# Side-chain swaps in a nanobody against a YdhG-like protein

The target is a YdhG-like domain-containing protein from Marinomonas, and the sequence used here may be just one domain of it.

Target: MTSPVSNFIDHYIQHAASAMRDDLHEIIDIMTLIAPDAELSFDLGIPYFQQESDWLFGVAARQDHLCIYFSDTSLFYSFAQRLNHAQFGENCLRFHRLNEINVNVFTELLSQIKASAVKRNRERQAHHLH

Starting nanobody: QVQLVESGGGVVQPGRSLRLSCAASGFTVSSYIMGWYRQAPGKQRELVASIDPDTGVAYYADSVKGRFTISRDNSKNTMYLQMNSLKPEDTAVYYCAKIGNSEVIFEPPVWGQGTQVTVSS

Here is the predicted structure of the unmutated complex.
């Protein structure tokens, strides 16, 4: 039995351009592996991952490119030279197809975004000592 | 400035229909992911339906699929939710929301004031 959010996700993928459907599946699989305890959600109109009410990252398929959104953009400059075929915007990473970018570097970026979120959550919980 | 005004809620019997409207000002509805959310007492707000500005594709929660239809009238800058075959489980405050676009996502959505839908016999 699939969860209610996975039905949104399946519908989203099925309506993406056919060339990007496999890319969407692979991106979501990578995100799941990086953040296995995170909840996959659709409540902002795209697939995205959140943990303890803090969002991590998400993915949208546009007509001719993929957008990856990140909760911590402070890392973009350090990864920009290693992801040359991707375009870094203010809150997102854009590319046409997943096979155009270095997936290992992309995965490393996702891991560091996840680690940043875990650190923020630990600090927030430490401030709730009353 | 950005405003969203919902209307069309009410008290209805199971099996009946309602049409909710969301009049928008301060932005163009067709440029954003727009959504209808609902919140029942003591529950978290949940997405009911959304419409993607780039593809025009609508997405629905399974609990409303086949019964609810999201649409928009760009000439009136208005979004709608047609709710057919209403059930008591649909009882909630319904909110329209401006969510985001390719440049702006994961900022807090802009919400309307909400409209109450009550389905009871």
């Amino acid at each position: 039995m699939t969860s209610p959010v996975s039905n949104f996700i399946d519908h989203y993928i099925q309506h993406a351009a056919s060339a990007m459907r496999d890319d969407l599946h692979e991106i979501i699989d990578i995100m799941t592996l990086i953040a296995p305890d995170a909840e996959l959600s659709f409540d902002l109109g795209i697939p995205y991952f959140q943990q303890e009410s803090d969002w991590l990252f998400g993915v949208a398929a546009r007509q001719d490119h993929l957008c990856i959104y990140f909760s911590d953009t402070s890392l973009f400059y350090s990864f920009a030279q290693r992801l040359n075929h991707a375009q870094f915007g203010e809150n997102c990473l854009r590319f046409h197809r997943l096979n155009e970018i270095n997936v290992n570097v992309f995965t490393e970026l996702l891991s560091q975004i996840k680690a940043s979120a875990v650190k923020r959550n630990r600090e927030r919980q430490a401030h709730h000592l009353h | 400035q950005v405003q969203l005004v919902e209307s069309g809620g009410g008290v209805v019997q199971p099996g009946r229909s309602l049409r909710l409207s969301c009049a928008a000002s301060g932005f163009t509805v067709s440029s954003y992911i727009m959504g209808w959310y609902r919140q029942a007492p003591g529950k978290q707000r949940e997405l009911v339906a959304s419409i993607d500005p780039d593809t025009g594709v609508a997405y629905y929660a399974d609990s409303v699929k086949g019964r609810f239809t999201i649409s928009r009238d760009n000439s009136k800058n208005t979004m709608y939710l047609q709710m057919n075959s209403l059930k008591p489980e649909d009882t909630a405050v319904y909110y329209c929301a401006k969510i985001g676009n390719s440049e702006v996502i994961f900022e807090p959505p802009v919400w309307g004031q909400g409209t109450q839908v009550t389905v009871s016999s």

The site spans a helical stretch of the target (Phe8, His11, Tyr12, His15), a largely hydrophobic loop (Phe42 to Ile46), aromatic strand residues (Tyr48, Trp55, Tyr69) and a polar loop (Arg62, Gln63). The binder meets it with two of its variable loops, CDR2 and CDR3, and part of its framework. Numbering is sequential along each chain, with no antibody scheme applied.

All structures and outcomes here come from computer predictions, not measurements. Each variant applies its swaps to the best design so far and is compared with it.

Variant 1. In the prediction, Asn101Arg renders the binder stickier toward the target. This CDR3 asparagine only grazes target Arg62 and Tyr69, and the arginine finds no lasting partner, so the contacts do not explain the gain. The swap is carried forward.

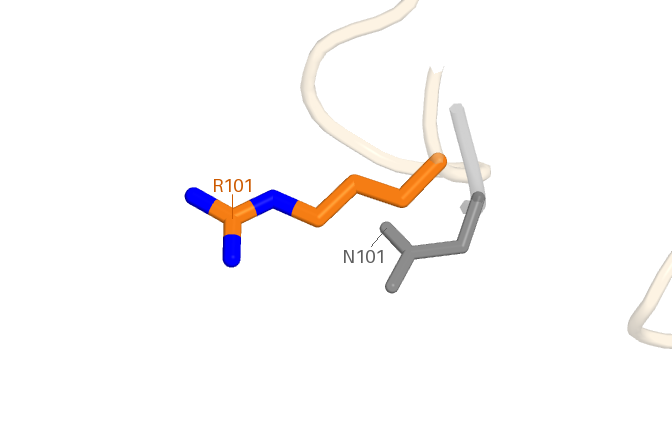
Asn101Arg, with the old side chain gray and the new one orange; target residues, blue in close-ups, are too distant to appear here. Each close-up shows one of several predicted models, with close polar atoms joined by dashes; some don't hold up in repeat predictions, and the text doesn't count them.

Variant 2. Modeling suggests that with Ser50Arg/Phe106Thr the binder loses a great deal of affinity. Beforehand, CDR2's Ser50 skims target Phe42 and Gly45, while CDR3's Phe106 nestles among target Leu44, Ile46, Tyr48, Trp55 and Tyr69. The variant cannot be placed reliably, so its contacts are unknown. Both swaps are dropped.

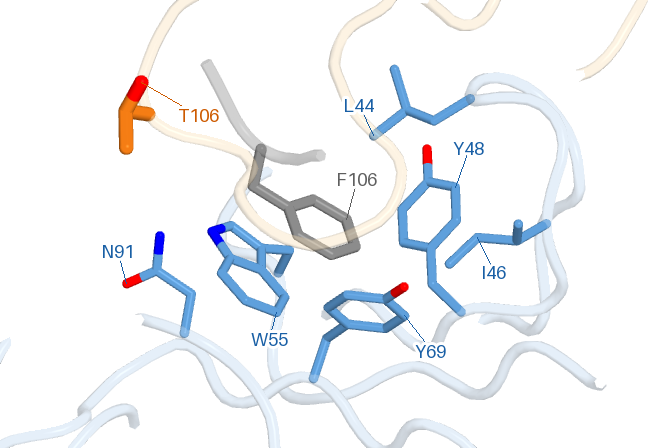
Phe106Thr, overlaid on the earlier design's pose, with target Leu44, Ile46, Tyr48, Trp55 and Tyr69.

Variant 3. Per the model, Val57Tyr/Tyr59Ile probably impairs recognition of the target severely. In CDR2, Tyr57 keeps the contact with target His15 and adds a hydrogen bond to it, and Ile59 still meets target Phe8, His11, Tyr12 and Phe42. However, binder Phe106 loses target Leu44 and Tyr48, which may reflect a shift in how the binder sits. Neither swap is kept.

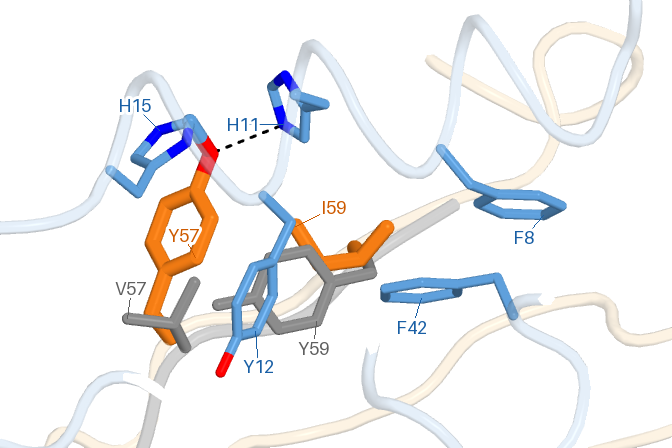
Val57Tyr/Tyr59Ile with target Phe8, His11, Tyr12, His15 and Phe42.

Variant 4. Phe106Arg is predicted to make the binder far less sticky. Of the phenylalanine's five target partners, the arginine holds only Trp55. A flexible, charged side chain is probably a poor substitute for a flat, nonpolar ring in this hydrophobic patch. The binder keeps Phe106.

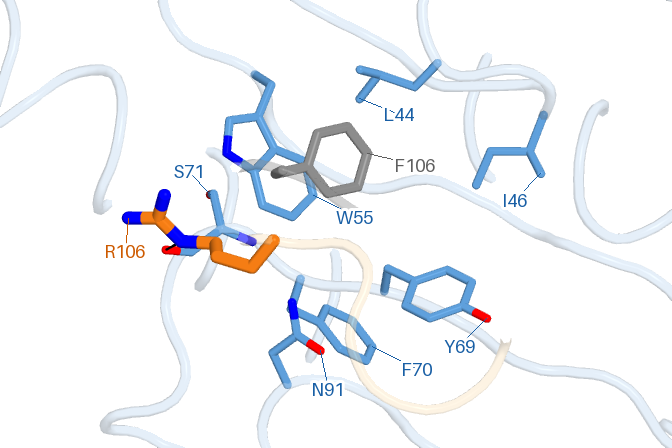
Phe106Arg with target residues including Leu44, Ile46, Trp55 and Tyr69.

Variant 5. With Ser50Pro/Ile99Tyr, the binder loses modeled affinity. Its Pro50 presses against target Phe8, Phe42 and Gly45, where serine made little contact, and CDR3's Tyr99 rests on target Leu44 as isoleucine did. The contacts do not explain the loss, though proline's rigidity or tyrosine's bulk might. Both are discarded.

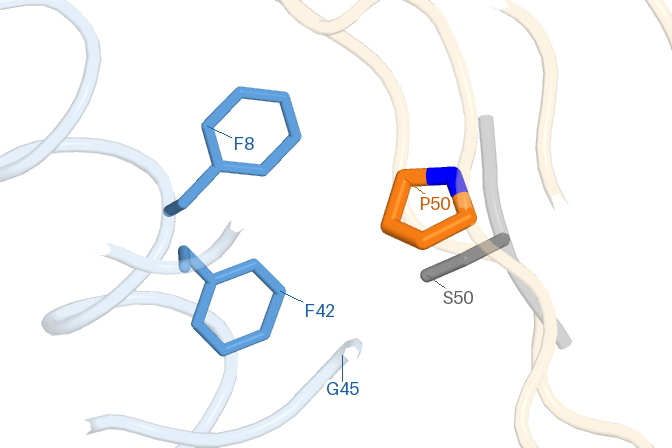
Ser50Pro with target Phe8, Phe42 and Gly45.

Variant 6. The model indicates that Glu103Asp/Phe106Thr probably impairs recognition. In CDR3, the shorter Asp103 gives up glutamate's salt bridge to target Arg94, and Thr106 leaves the hydrophobic patch, merely brushing target Glu90. Either loss could matter, and the pair is set aside.

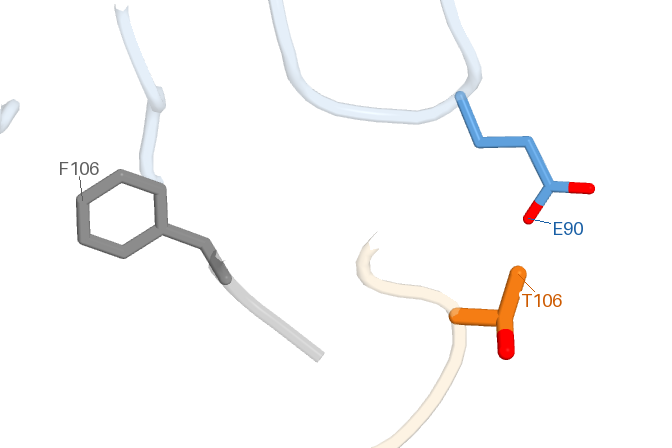
Phe106Thr, with the old binder overlaid on the new pose, beside target Glu90.

Variant 7. Val104Ile leaves the binder about as sticky as before in the prediction. This CDR3 valine lightly touches target Glu90 and Asn91, and isoleucine just reaches Asn91, so the extra carbon seems to have little to lean on. Valine stays.

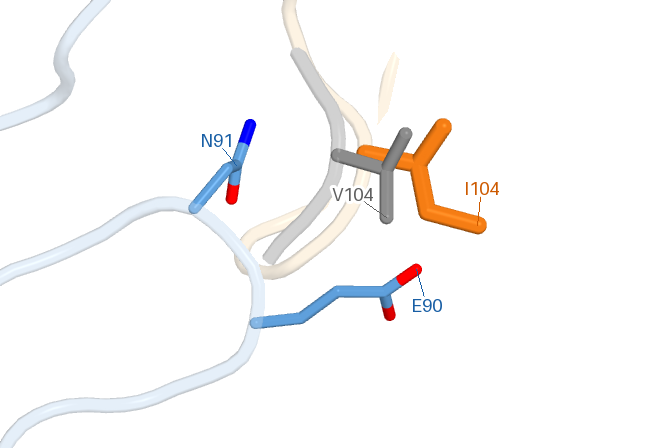
Val104Ile with target Glu90 and Asn91.

Variant 8. Modeling suggests that the binder retains its affinity with Ser50Val. Valine sits more snugly on target Gly45 than serine does, while binder Asp54 gains a backbone hydrogen bond to target Gln63 and binder Tyr59 reaches target His15. These additions bring no clear benefit, and serine stays.

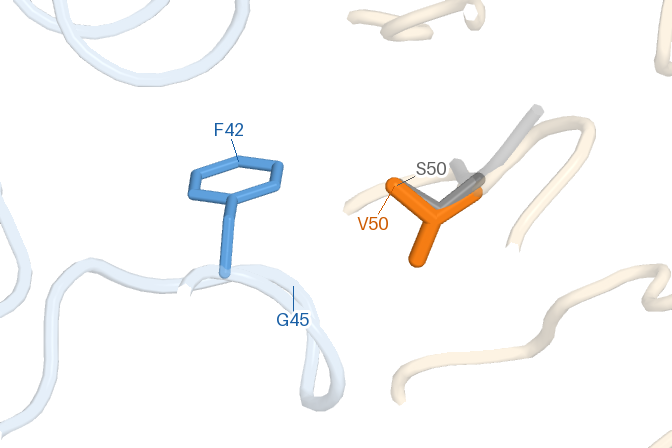
Ser50Val with target Phe42 and Gly45.

Variant 9. Per the model, Asp54Ser/Phe106Met probably weakens recognition. In CDR2, Ser54 gives up aspartate's salt bridge and packing with target Arg62. Binder Met106 preserves four of the ring's partners but misses target Tyr48. The lost charge, the lost ring or both may be responsible, and neither swap is kept.

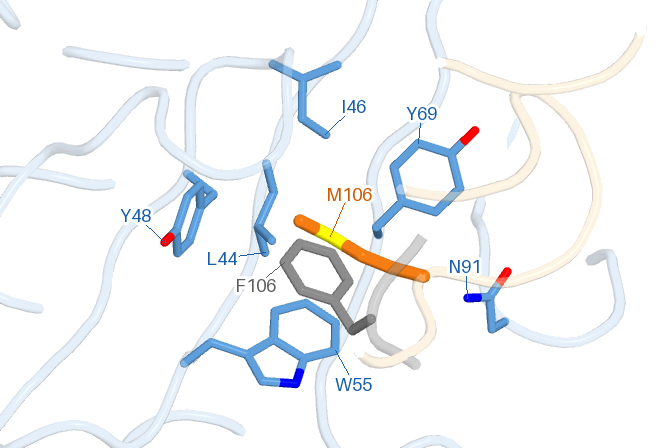
Phe106Met with target Leu44, Ile46, Tyr48, Trp55 and Tyr69.

Variant 10. Pro53Asp/Val57Ile is predicted to render the binder stickier. CDR2's Pro53 has no regular partner, whereas Asp53 forms a salt bridge with target Arg62. Binder Ile57 lies on target His15 as valine did, and binder Asp54 gains two hydrogen bonds with target Gln63. Another acid beside a positive arginine plausibly helps, but the swaps are not tested separately. Both join the best design so far.

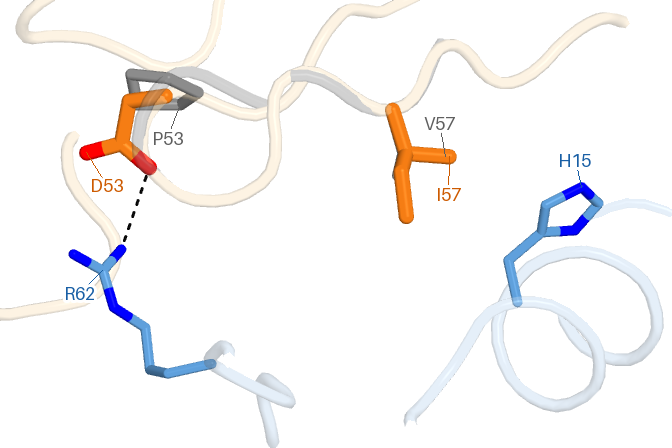
Pro53Asp/Val57Ile with target His15 and Arg62.

Variant 11. With Tyr59Ser, computed affinity falls sharply. The tyrosine spans target Phe8, His11, Tyr12 and Phe42, and with serine the model finds no trustworthy arrangement of the complex. So small a side chain probably cannot bridge that cluster of rings. Tyrosine stays.

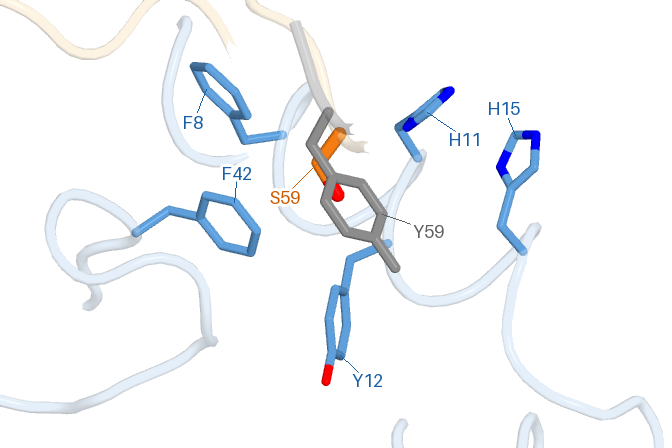
Tyr59Ser with target Phe8, His11, Tyr12, His15 and Phe42.

Variant 12. According to the model, Tyr59Arg/Ile105Leu probably impairs recognition greatly. Binder Arg59 keeps tyrosine's four partners and hydrogen-bonds to target His11, while CDR3's position 105 makes only glancing contact before and after. Binder Asp54 loses both hydrogen bonds with target Gln63. Arginine may reach the same rings without fitting them as well, though its effect is not isolated. Both swaps are dropped.

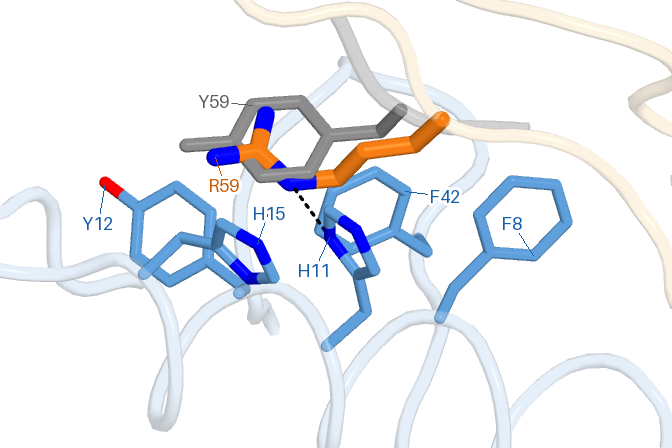
Tyr59Arg with target Phe8, His11, Tyr12, His15 and Phe42.

Variant 13. Val29Ile/Ile99Leu makes little difference to predicted stickiness. Position 29, in CDR1, has no consistent contact with either side chain, and binder Leu99 takes over isoleucine's place against target Leu44. The best design so far is unchanged.

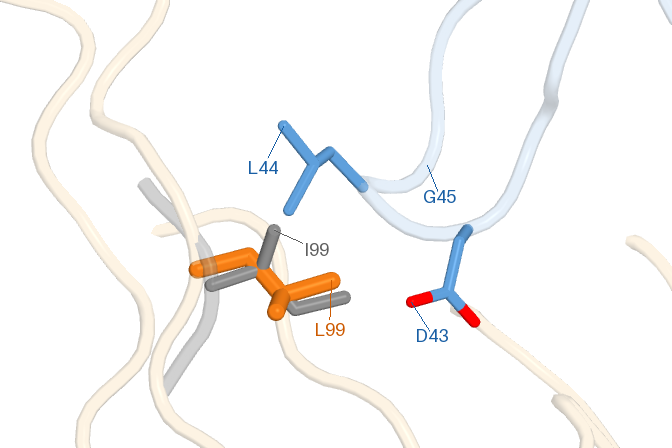
Ile99Leu with target Asp43, Leu44 and Gly45.

Variant 14. Modeling suggests that affinity holds steady with Val104Thr. Where valine only skims target Asn91, threonine forms a backbone-to-backbone hydrogen bond with it. Other CDR3 residues gain contacts too, but binder Asp54 loses its bonds with target Gln63, so the changes may cancel. The swap is not adopted.

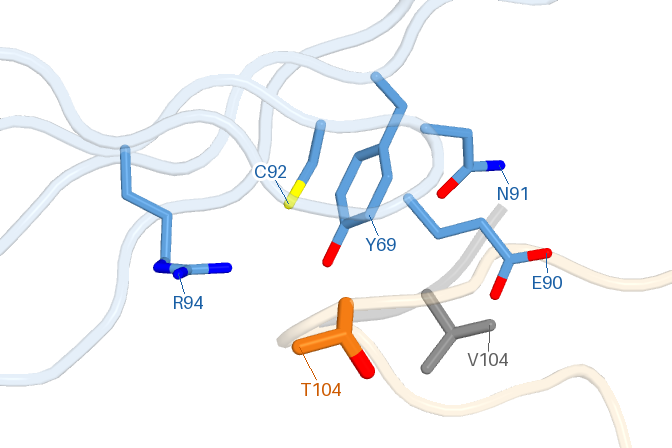
Val104Thr with target Tyr69, Glu90, Asn91, Cys92 and Arg94.

Variant 15. Per the model, Ile99Leu/Arg101Asn probably enhances recognition. Binder Leu99 maintains the contact with target Leu44, and the restored Asn101 grazes target Arg62 and Tyr69, where arginine grazed only Tyr69. These contacts do not explain the gain. Leucine was part of a neutral pair in variant 13 and arginine helped in variant 1, so the effects seem to depend on the surrounding sequence. Both swaps are carried forward.

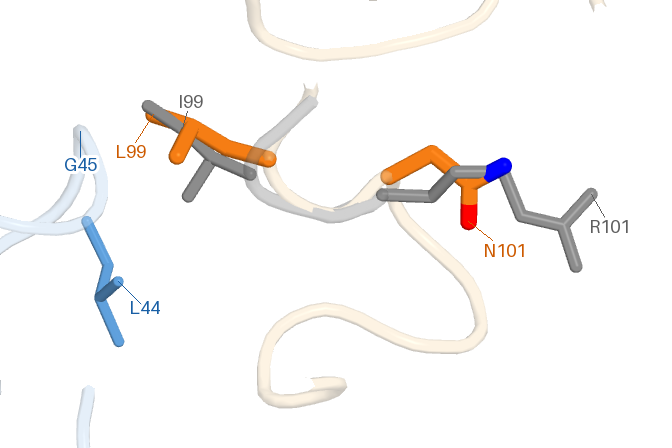
Ile99Leu/Arg101Asn with target Leu44 and Gly45.

Variant 16. Thr55Phe renders the binder less sticky in the prediction. This CDR2 threonine just reaches target Ala61 and Gln63. Phenylalanine settles onto Gln63, but binder Asp54 stops packing against target Arg62, suggesting that the bulky ring disturbs its acidic neighbor. Threonine stays.

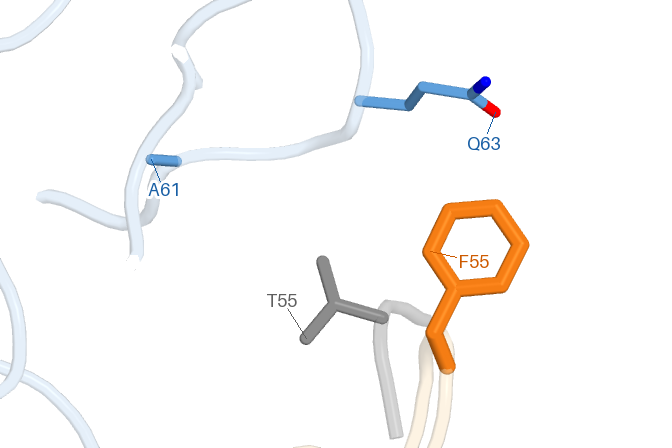
Thr55Phe with target Ala61 and Gln63.

Variant 17. With Leu99Tyr/Ile105Met, the binder loses modeled affinity. Its Tyr99 keeps target Leu44 and adds packing against target Asp43, plus a hydrogen bond to that residue's backbone. Binder Met105 covers target Ile46 and Tyr69 as isoleucine did. Nothing in these contacts accounts for the decline, and the pair is discarded.

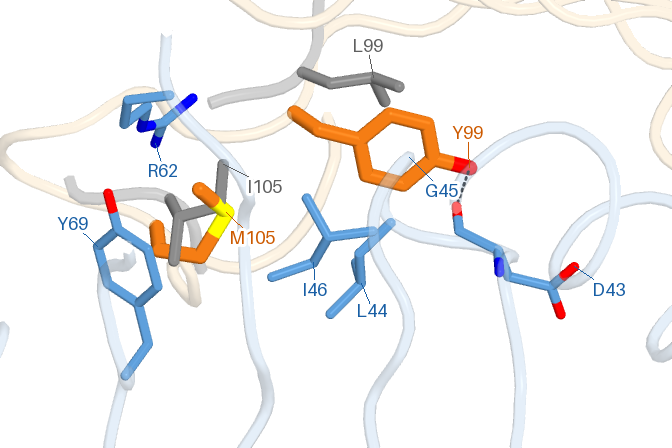
Leu99Tyr/Ile105Met with target residues including Asp43, Leu44, Ile46 and Tyr69.

Variant 18. The model indicates that Tyr59Gln/Asn101Ala probably impairs recognition. Binder Gln59 keeps four of tyrosine's partners and hydrogen-bonds to target His11, but misses target His15, while framework Lys65 loses its hold on His11. Binder Ala101 settles against target Ile46 and Tyr69 as binder Ile105 loses Tyr69. The new contacts may simply displace better ones, and neither swap is kept.

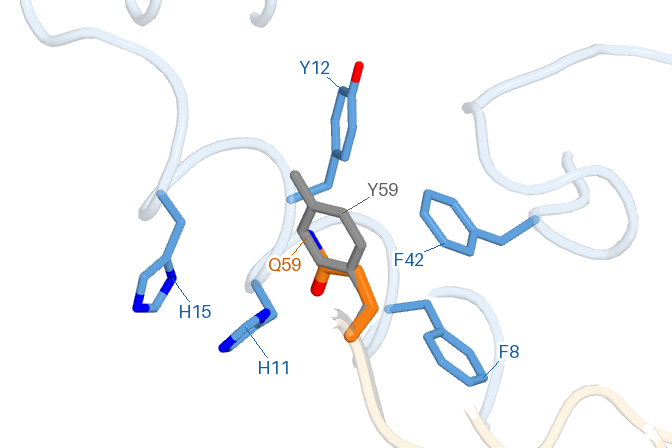
Tyr59Gln with target Phe8, His11, Tyr12, His15 and Phe42.

The best design overall is variant 15, which is predicted to bind far better than the start. With position 101 back to asparagine, its net changes are Pro53Asp/Val57Ile/Ile99Leu.

Final nanobody: QVQLVESGGGVVQPGRSLRLSCAASGFTVSSYIMGWYRQAPGKQRELVASIDDDTGIAYYADSVKGRFTISRDNSKNTMYLQMNSLKPEDTAVYYCAKLGNSEVIFEPPVWGQGTQVTVSS

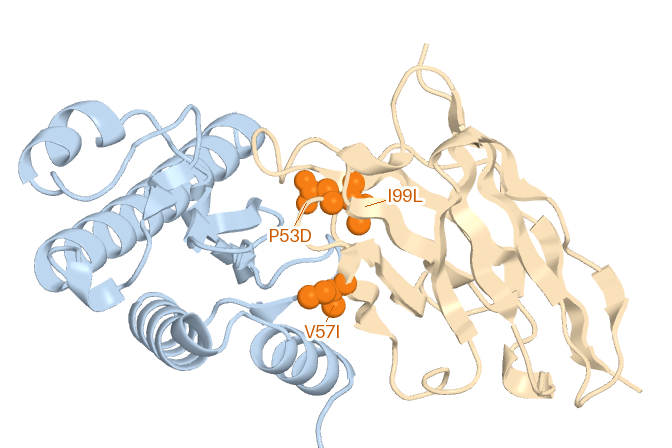
The final complex, with the target pale blue, the binder pale orange and the side chains that differ from the start as orange spheres.

The predictions favor a binder with two aromatic anchors: Tyr59 against the target's helical rings and Phe42, and Phe106 in the target patch of Leu44, Ile46, Tyr48, Trp55 and Tyr69. Every variant that replaces either fares worse, and Tyr59Ser and Phe106Arg are each very costly alone.

Around these anchors, the favored binder presents aspartates at 52, 53 and 54 to target Arg62 and Gln63. It also uses medium-sized hydrophobic side chains: Ile57 on target His15, Leu99 on target Leu44, and Ile105 on target Ile46 and Tyr69. Framework residues such as Tyr37 and Leu47 add contacts whose importance is untested.

Conservative swaps at binder positions 50 and 104 change little, and the preference at 101 appears to depend on context. The predictions argue against phenylalanine at binder position 55 and, less firmly because the swaps come in pairs, against arginine or proline at 50 and tyrosine at 99. Extra contacts alone are a poor guide to predicted affinity here, so keeping both aromatic anchors seated comes first.